# Shaping a nanobody against Arabidopsis LPXK

Our target is LPXK, the probable mitochondrial tetraacyldisaccharide 4'-kinase of Arabidopsis thaliana. The site combines a short beta strand with neighbouring helices and glycine-rich loops, and it presents both hydrophobic and charged side chains.

Target sequence: IASSLYGVALQIRRSLYRYSLLQKHRLPVPVISVGNLSWGGNGKTPMVEYISQFLVDSGLTPLILTRGYAGGDEVKMLERHLRGGPVKIGVGANRAATAALFLDKYGCVDSSSLRSFFDLHERAQVWTISEKIGCIILDDGMQHWSLSRDLEIVMLNGLNPWGNGHLMPHGPLREPLLALERADVAVVHHVDLITKQSLRDIENMIQGFKKSIPIFYSKMVPKYLFDVKNARSHVALEALRCASVLCVSAIGSADAFVKSIEMTGAHYVDRLDFSDHHLFEAEDVETMSRRAKGLEHKSNCKPIIVVTEKDYDRDPEILKCLDSYTVLVLCSELQITPILETDVDSFNYTLMKALAAKFYVSS

The binder is a nanobody of 124 residues, starting from this sequence: QVQLVESGGGVVQPGRSLRLSCAASGFTFSVQAMAWYRQAPGKQRELVAFISSGGDWTNYADSVKGRFTISRDNSKNTMYLQMNSLKPEDTAVYYCARVKVWESNGQHRVFDYWGQGTQVTVSS

Predicted structure:
């Protein structure tokens, strides 16, 4: 019954925008929305980071707009990853108001400069990045209808793209699947963890709502580690080879995390799984220490404790209390994975082409 | 209707402690960053402390670092300011404020709602 009321509310909102009873705000720079249809594990935040870094490398300064939902660990992770670069991160519930304030503070790149940029983007190596904002990225933007966007990217969790098929609160869907008609690009995340048949089923479902939609694929790839006592440290994955490792996590995908560590060539791998979003306490640190001592005895070498970035960003200080052990944070990056073997447009090209189209009017 | 109601102020001697509370209503507290401001007589308002919606991101004015602690309980829709080692220069009206927009690097914050304030007086 609550999901039916929610569905009616969504229909009313849709009608208000359709009949122009509510106005969409237009911004003077390209707007990319990265969103999802369901809660959980769909790669939204890593994609925001990927696009942000790509734009910076291309010579544009992006502004990320986010609501900063409870927990805040994803904003902290974005800040830690993007620190030292030109990316701006604005947090506020009203995305249009947040955008206006940042554009006033930092300025925006004018339309003629943006058109020139998109006409020449592939050949420019920009050693001087404009401090003015050249693009806006809406983190979790699909349900934020009051802003006009130039590109709608929808992330789907390949492990569970539809949940039980029901709207909240009965299921995890934030909108009916018909909302895929608004997507310009779909990205299936965690494709390395699903069967080819499951991927086909997901593709068929997406194409059932929008036949010609480009579909891309992504996964998370381990790259390096850092020591919790020095977040600037850089430890190669090879440091885990032939080691005894205790994997500690409070995430929804602990099996994927442990598998990533096993693939480094570690000799012994043990795990200590907490519930998703668990905030570590002093008692948990004692449990980690006891488990590590047990592994030490069994393996005859001192184990390395490895945690996820999410667990680190929730509370970096509590993990430093493990003085007796090396504690490393596994850092992974989103990778766009081509599955089709044709010579077709890459994700980056598709992104730039879609943004460039904003400046190709009636000619 | 947004309401922010401060409490816990009073008169205390230097070196003592007070705990301020801000009860929030009329909005979804758990998704909003909050802050404490203060205004001493004849002076401009100054930021005392900031806390993110989840409570895991905090920032303090240099004059209060190490002495004051901001916290929140989202289940009770309440923000707190624990003020230790109070000094006469901490005498001010303390305001609870809701943060409309903030920048992750801490350089820009905009506030949209304020409480009526609670008086803190530190006198020797």
């Amino acid at each position: 019954i609550a999901s039916s009321l929610y569905g009616v509310a969504l229909q009313i909102r849709r009608s208000l925008y359709r009949y122009s009873l509510l106005q969409k705000h237009r911004l003077p720079v390209p707007v990319i929305s990265v969103g999802n249809l369901s809660w959980g594990g769909n790669g939204k935040t890593p994609m925001v980071e990927y696009i942000s870094q790509f734009l910076v490398d291309s010579g544009l300064t992006p502004l990320i707009l986010t609501r900063g939902y409870a927990g805040g660990d994803e904003v902290k992770m974005l800040e830690r990853h993007l620190r030292g670069g030109p990316v701006k991160i604005g947090v506020g519930a009203n995305r249009a108001a947040t955008a206006a304030l940042f554009l006033d503070k930092y300025g925006c790149v004018d339309s003629s400069s943006l058109r020139s940029f998109f006409d020449l983007h592939e050949r420019a190596q920009v050693w001087t990045i404009s401090e003015k904002i050249g693009c806006i990225i809406l983190d979790d933007g699909m349900q934020h209808w009051s802003l006009s966007r130039d590109l709608e990217i929808v992330m789907l969790n390949g492990l569970n793209p539809w949940g039980n098929g029901h709207l909240m609160p009965h299921g995890p869907l934030r909108e009916p699947l018909l909302a895929l008609e608004r997507a310009d690009v779909a990205v299936v995340h965690h494709v390395d963890l699903i069967t080819k048949q499951s991927l086909r089923d997901i593709e068929n479902m997406i194409q059932g709502f929008k036949k010609s939609i480009p579909i891309f694929y992504s996964k998370m790839v381990p790259k390096y580690l850092f020591d919790v006592k020095n977040a600037r440290s850089h430890v190669a994955l090879e440091a885990l080879r032939c080691a005894s490792v205790l994997c500690v996590s409070a995430i929804g995908s602990a099996d994927a995390f442990v598998k990533s560590i096993e693939m480094t060539g570690a000799h012994y791998v043990d795990r200590l799984d907490f519930s998703d979003h668990h905030l570590f306490e002093a008692e948990d640190v004692e449990t980690m220490s006891r488990r590590a001592k047990g592994l030490e005895h069994k393996s005859n070498c001192k184990p390395i404790i490895v945690v996820t970035e999410k667990d680190y960003d929730r509370d970096p200080e509590i993990l430093k209390c493990l003085d007796s052990y090396t504690v490393l944070v596994l850092c992974s990056e989103l990778q766009i994975t081509p599955i089709l073997e044709t010579d077709v447009d890459s994700f980056n090209y598709t992104l730039m082409k879609a943004l460039a189209a904003k400046f190709y009017v009636s000619s | 209707q947004v309401q922010l109601v401060e409490s816990g102020g009073g008169v205390v001697q230097p070196g003592r402690s007070l705990r301020l509370s801000c009860a929030a209503s009329g909005f979804t507290f758990s998704v909003q960053a909050m802050a404490w401001y203060r205004q001493a007589p004849g002076k401009q308002r100054e930021l005392v402390a900031f806390i993110s919606s989840g409570g895991d991101w905090t920032n303090y004015a240099d004059s209060v670092k190490g002495r004051f602690t901001i916290s929140r309980d989202n289940s009770k829709n309440t923000m707190y300011l624990q003020m230790n080692s109070l000094k006469p220069e901490d005498t001010a009206v303390y305001y609870c404020a809701r943060v409309k927009v903030w920048e992750s690097n801490g350089q820009h914050r905009v506030f949209d709602y304020w409480g009526q304030g609670t008086q803190v007086t530190v006198s020797s």

Residues are numbered sequentially along each chain, with no antibody numbering scheme. All structures and outcomes here come from computational prediction, and none has been measured in the laboratory. Each candidate adds one mutation to the reference, meaning the best design so far, and is compared with it.

## 1. V101Q

What happens when V101Q puts a polar amide into the binder's CDR3? The candidate ranks far lower, and the starting design remains the reference.

The valine rests against T98, L101 and F102 on a target helix. With glutamine, the complex cannot be modelled with confidence, so there are no new contacts to interpret. A longer side chain that needs hydrogen-bond partners is plausibly a poor match for this mostly hydrophobic patch.

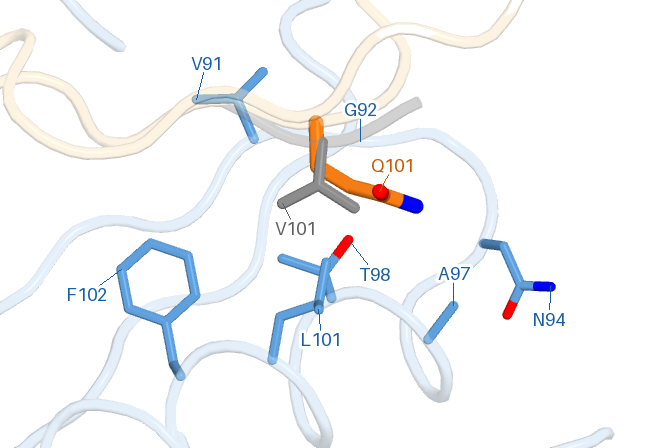
V101Q is shown with the old side chain in gray, the new one in orange and target residues, including T98, L101 and F102, in blue. Only one of the repeated predictions is pictured each time, with dashes for its possible hydrogen bonds; the text counts only contacts that most of the models share.

## 2. D56T

Does it matter if D56T removes a negative charge from CDR2? The mutation is predicted to be neutral and is not carried forward.

Both residues hydrogen-bond to target K76 through their backbone, which requires no particular side chain. Threonine adds a hydrogen bond to the backbone of target G71 and touches target L279, while binder V31 picks up target R67. These extra contacts bring no evident advantage, and the charge seems dispensable in this setting.

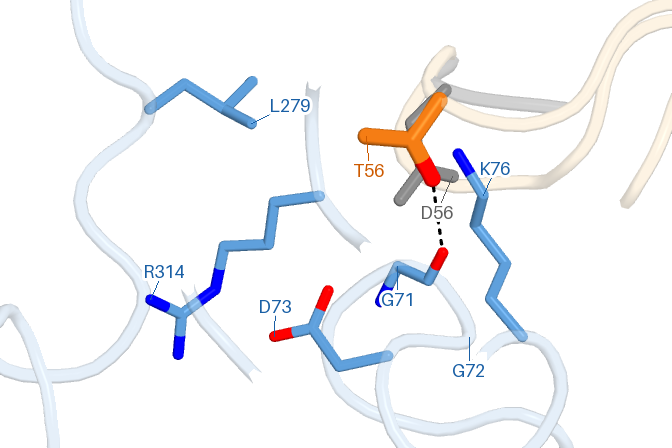
D56T appears beside target G71, G72, K76 and L279.

## 3. V101G

How does the binder fare when V101G removes a CDR3 side chain altogether? It is expected to be a much weaker binder, so the reference stands.

Glycine has nothing to offer target T98, L101 and F102 in place of valine, and no reliable binding arrangement emerges. It also frees the backbone, so both lost packing and a looser loop could contribute.

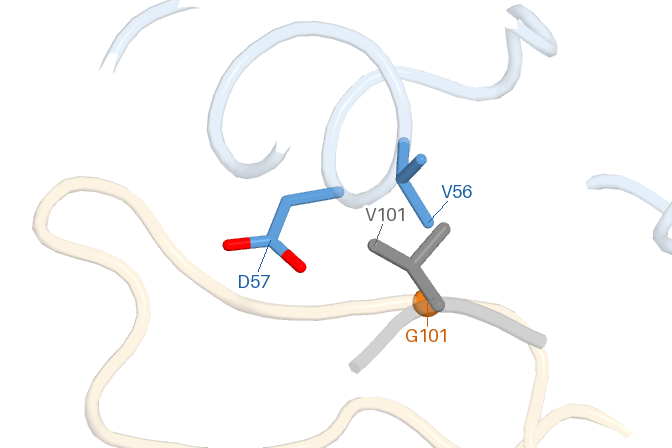
V101G is shown with the old binder laid onto the new pose, near target V56 and D57.

## 4. V101A

And what if V101A leaves just a methyl group there? This candidate ranks higher and becomes the reference.

Alanine keeps the contact with target T98 but gives up those with target L101 and F102, so the contacts alone do not explain the gain. One reading fits all the variants: space is tight, making valine somewhat bulky and glutamine too long and polar, while glycine supplies too little packing or backbone restraint.

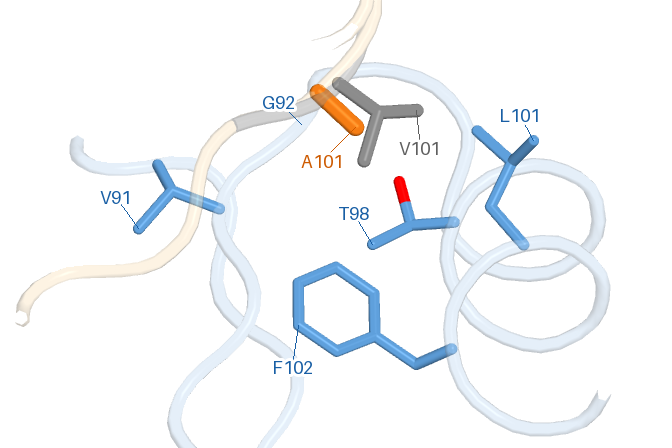
V101A is drawn with target V91, T98, L101 and F102.

## 5. S53R

What does a long, positively charged side chain do in CDR2? S53R is predicted to be strongly deleterious, and serine stays.

In the reference, this serine only grazes target G68. With arginine, the binder's placement becomes uncertain. There may be no room for so large a group beside the target loop, and nearby target R67 could repel its charge. A residue with little contact can still be hard to replace.

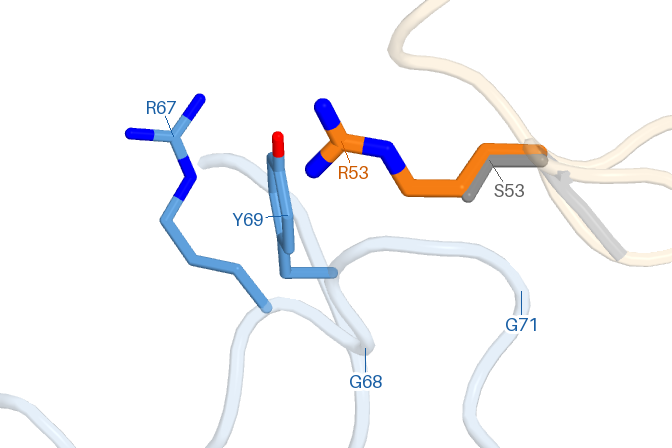
S53R is shown next to target R67, G68, Y69 and G71.

## 6. W102M

What follows when W102M trades one hydrophobic CDR3 residue for another? The ranking falls sharply, so the reference keeps its tryptophan.

Binder W102 lies against target V91 and pairs with it backbone to backbone, as neighbouring beta strands do. Methionine could in principle make the same hydrogen bond, yet it yields no trustworthy model of the complex. The broad, rigid ring may be what holds this stretch in position for pairing.

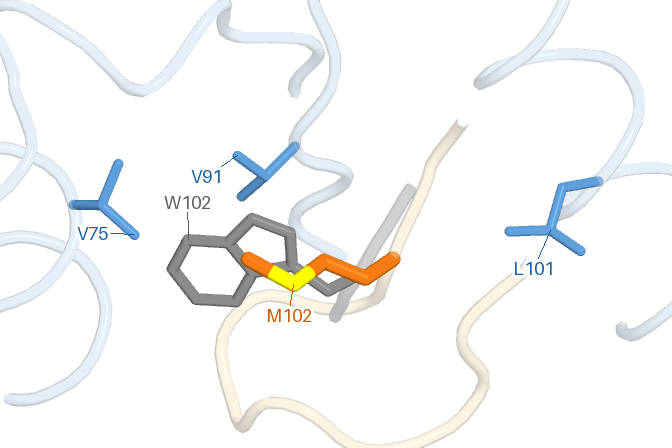
W102M appears with target V75, V91 and L101.

## 7. E103W

How about E103W, which replaces the next residue's acid with a large aromatic ring? A far weaker binder is expected, and the mutation is set aside.

The glutamate lies along target F102 and Y106 and hydrogen-bonds to the latter. In the starting design it also forms a salt bridge with target K105. Tryptophan leaves the binding geometry unresolved, perhaps because it adds bulk while removing the carboxylate that suits those polar partners.

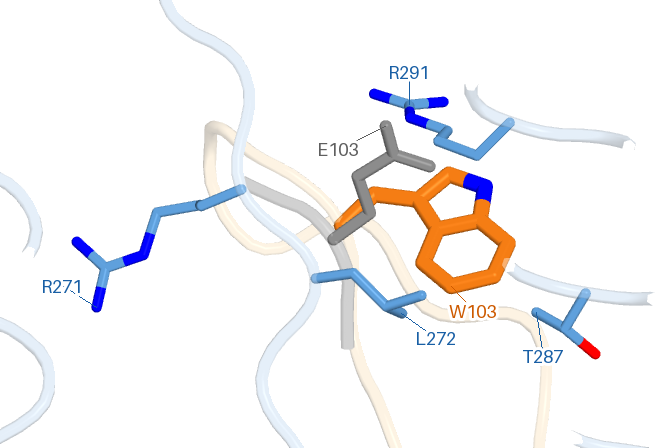
E103W is shown with the old binder laid onto the new pose, near target R271, L272, T287 and R291.

## 8. S104Y

Where does S104Y land, keeping a hydroxyl in CDR3 but mounting it on a ring? It ranks lower than the reference and is dropped.

Serine contacts target E79 and I89 and shares a backbone hydrogen bond with I89. Tyrosine preserves all this and also reaches target V75 and K76. However, binder W57 loses those same two residues, and binder E103 loses its salt bridge to target K105.

There are gains too, including a salt bridge from binder D56 to target K76 and a hydrogen bond from binder S53 to the backbone of target G68. They apparently fail to compensate for a ring that competes with W57 for space.

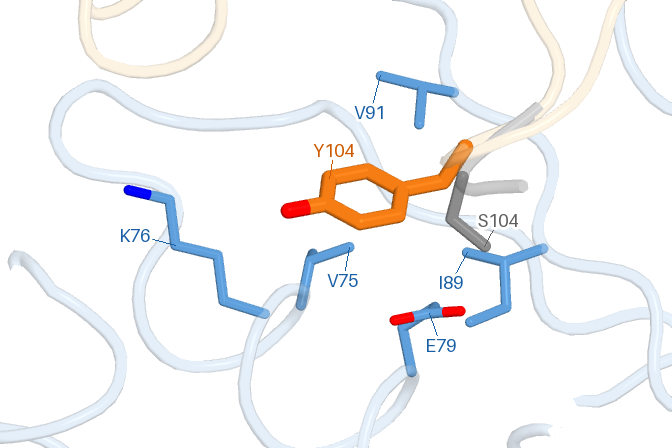
S104Y is drawn among target V75, K76, E79 and I89.

## 9. S104V

What does the compact, branched side chain of S104V do at the same position? The mutation is predicted to be beneficial and joins V101A in the reference.

Valine retains serine's contacts, including the backbone bond, and adds target V75 without costing binder W57 its own. Elsewhere, binder D56 settles against target K76, and binder N105 gains a hydrogen bond to the backbone of target V87. Valine seems to fill a modest hydrophobic space that serine underfills and tyrosine overfills.

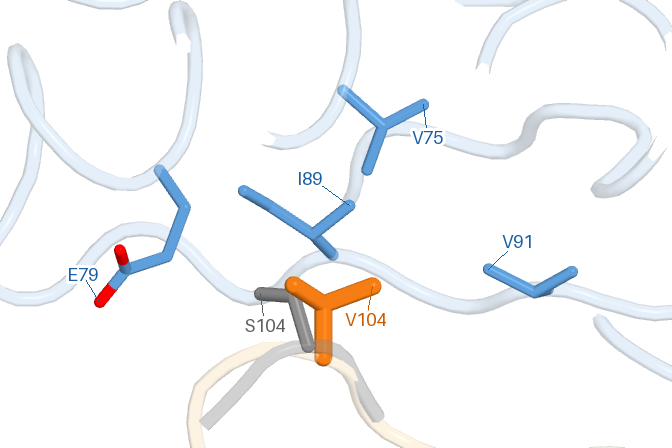
S104V appears with target V75, E79, I89 and V91.

## 10. N105Y

One step further along CDR3, what comes of exchanging an amide for a phenol with N105Y? The candidate ranks about level with the reference, which keeps asparagine.

Asparagine hydrogen-bonds to the target backbone at V87 and I89. Tyrosine bonds instead to the backbone of target E79, L82 and R83, and leans on those residues and I89. Meanwhile, binder D56, K100 and V104 lose their packing with target K76, L101 and V75, respectively. Local gains and losses elsewhere appear to cancel.

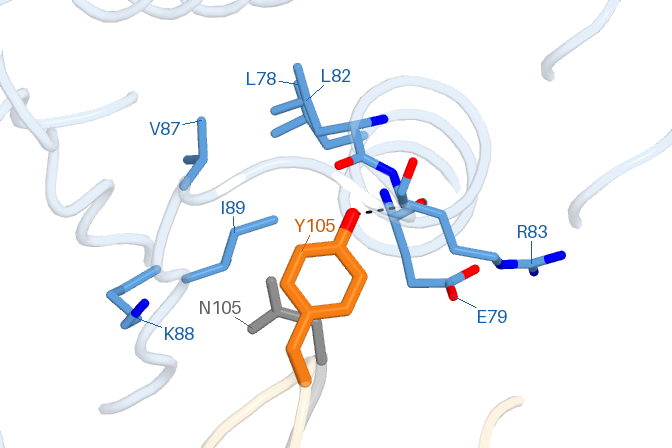
N105Y is shown with target E79, L82, R83, V87 and I89.

## 11. Q32Y

How does a similar exchange, Q32Y, play out in CDR1? This candidate is expected to be a stronger binder, and it takes over as the reference.

Glutamine hardly reaches target A93, whereas tyrosine packs against it. A flat ring probably covers the alanine's small nonpolar surface better, and it has less flexibility to give up on binding.

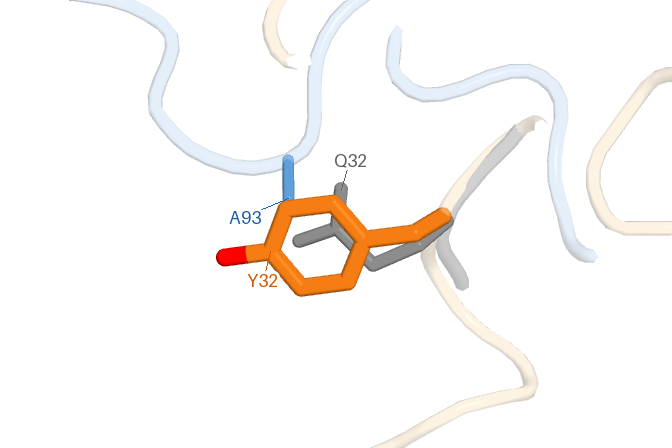
Q32Y is drawn beside target A93.

## 12. V31Y

What about a tyrosine next door, through V31Y? The predicted effect is neutral, so valine is retained.

Either side chain sits against target Y69, and the only added contact is between binder D56 and target G71. Valine may already provide as much nonpolar surface as this spot can use.

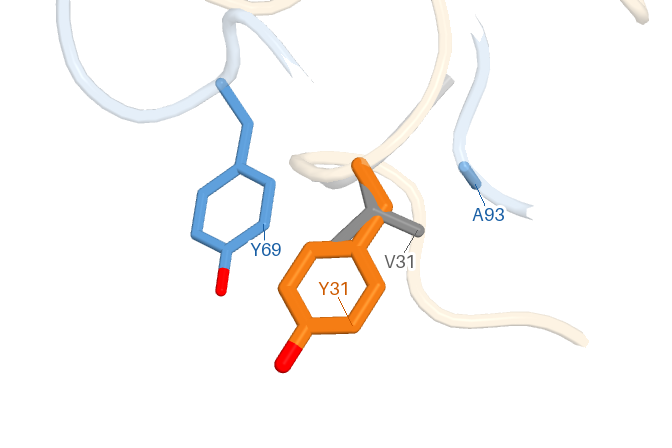
V31Y appears near target Y69 and A93.

## 13. H108D

Back in CDR3, what is the effect of the negative charge that H108D brings? The candidate probably ranks lower, though with some doubt, and the reference is unchanged.

Histidine touches target F102 and K105. Aspartate keeps K105 and forms a salt bridge with it, as does binder E103, but it loses target F102. Binder V31 and D56 also lose their packing with target Y69 and K76. Exposed salt bridges often yield little because water competes for the charges, and here they may not repay the lost packing.

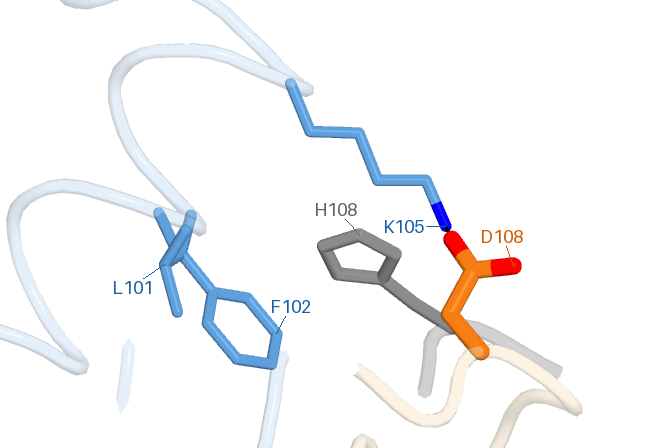
H108D is shown with target L101, F102 and K105.

## 14. H108F

And if H108F places a nonpolar ring there instead? The candidate ranks higher and becomes the reference.

Phenylalanine holds on to target F102 and K105 and extends to target L101. Taken with the aspartate result, this suggests that the position is best used to cover the helix's hydrophobic surface, which may include the carbon chain of the lysine.

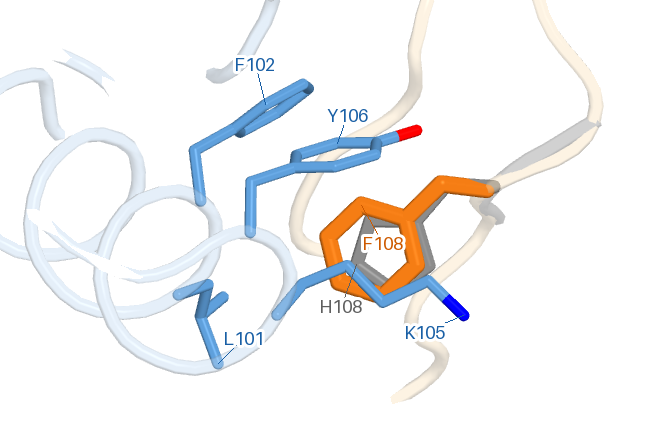
H108F is drawn with target L101, F102, K105 and Y106.

## The resulting design

The best design overall carries Q32Y, V101A, S104V and H108F. It ranks far higher than the start, and its interface is predicted with confidence.

Final sequence: QVQLVESGGGVVQPGRSLRLSCAASGFTFSVYAMAWYRQAPGKQRELVAFISSGGDWTNYADSVKGRFTISRDNSKNTMYLQMNSLKPEDTAVYYCARVKAWEVNGQFRVFDYWGQGTQVTVSS

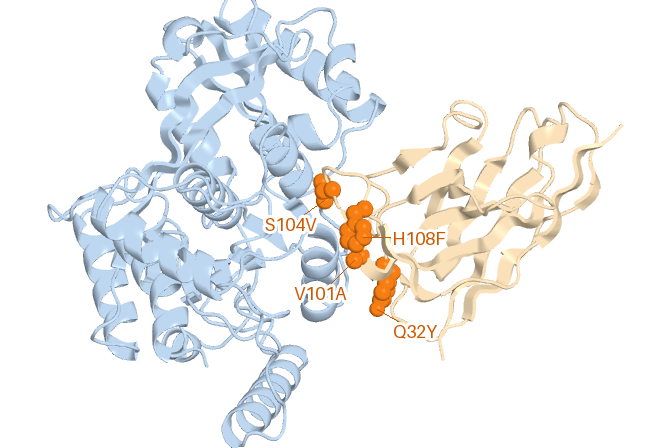
The whole final complex shows the target in pale blue and the binder in pale orange, with side chains that differ from the start as orange spheres.

## What does this target want from a binder?

The predictions favor a CDR3 that pairs with the target's strand, with binder W102 and V104 making backbone hydrogen bonds to target V91 and I89. Within that loop, they favor alanine at 101, tryptophan at 102, glutamate at 103 to engage target Y106, and a compact hydrophobic residue at 104. At binder position 108, they prefer a nonpolar ring covering target L101, F102 and K105.

Around this core, the favored binder has an aromatic residue at 32 against target A93 and a small one at 53 beside target G68. Binder W57 rests on target K76 and E79, although no candidate varies it. Binder positions 31, 56 and 105 each accept the one alternative tried, without benefit.

The predictions argue against glycine or a long polar residue at binder position 101, against giving up W102 or E103, against bulky residues at 53 or 104, and probably against an acid at 108. Above all, they favor side chains sized to the space available, since a new contact may be paid for by one lost elsewhere.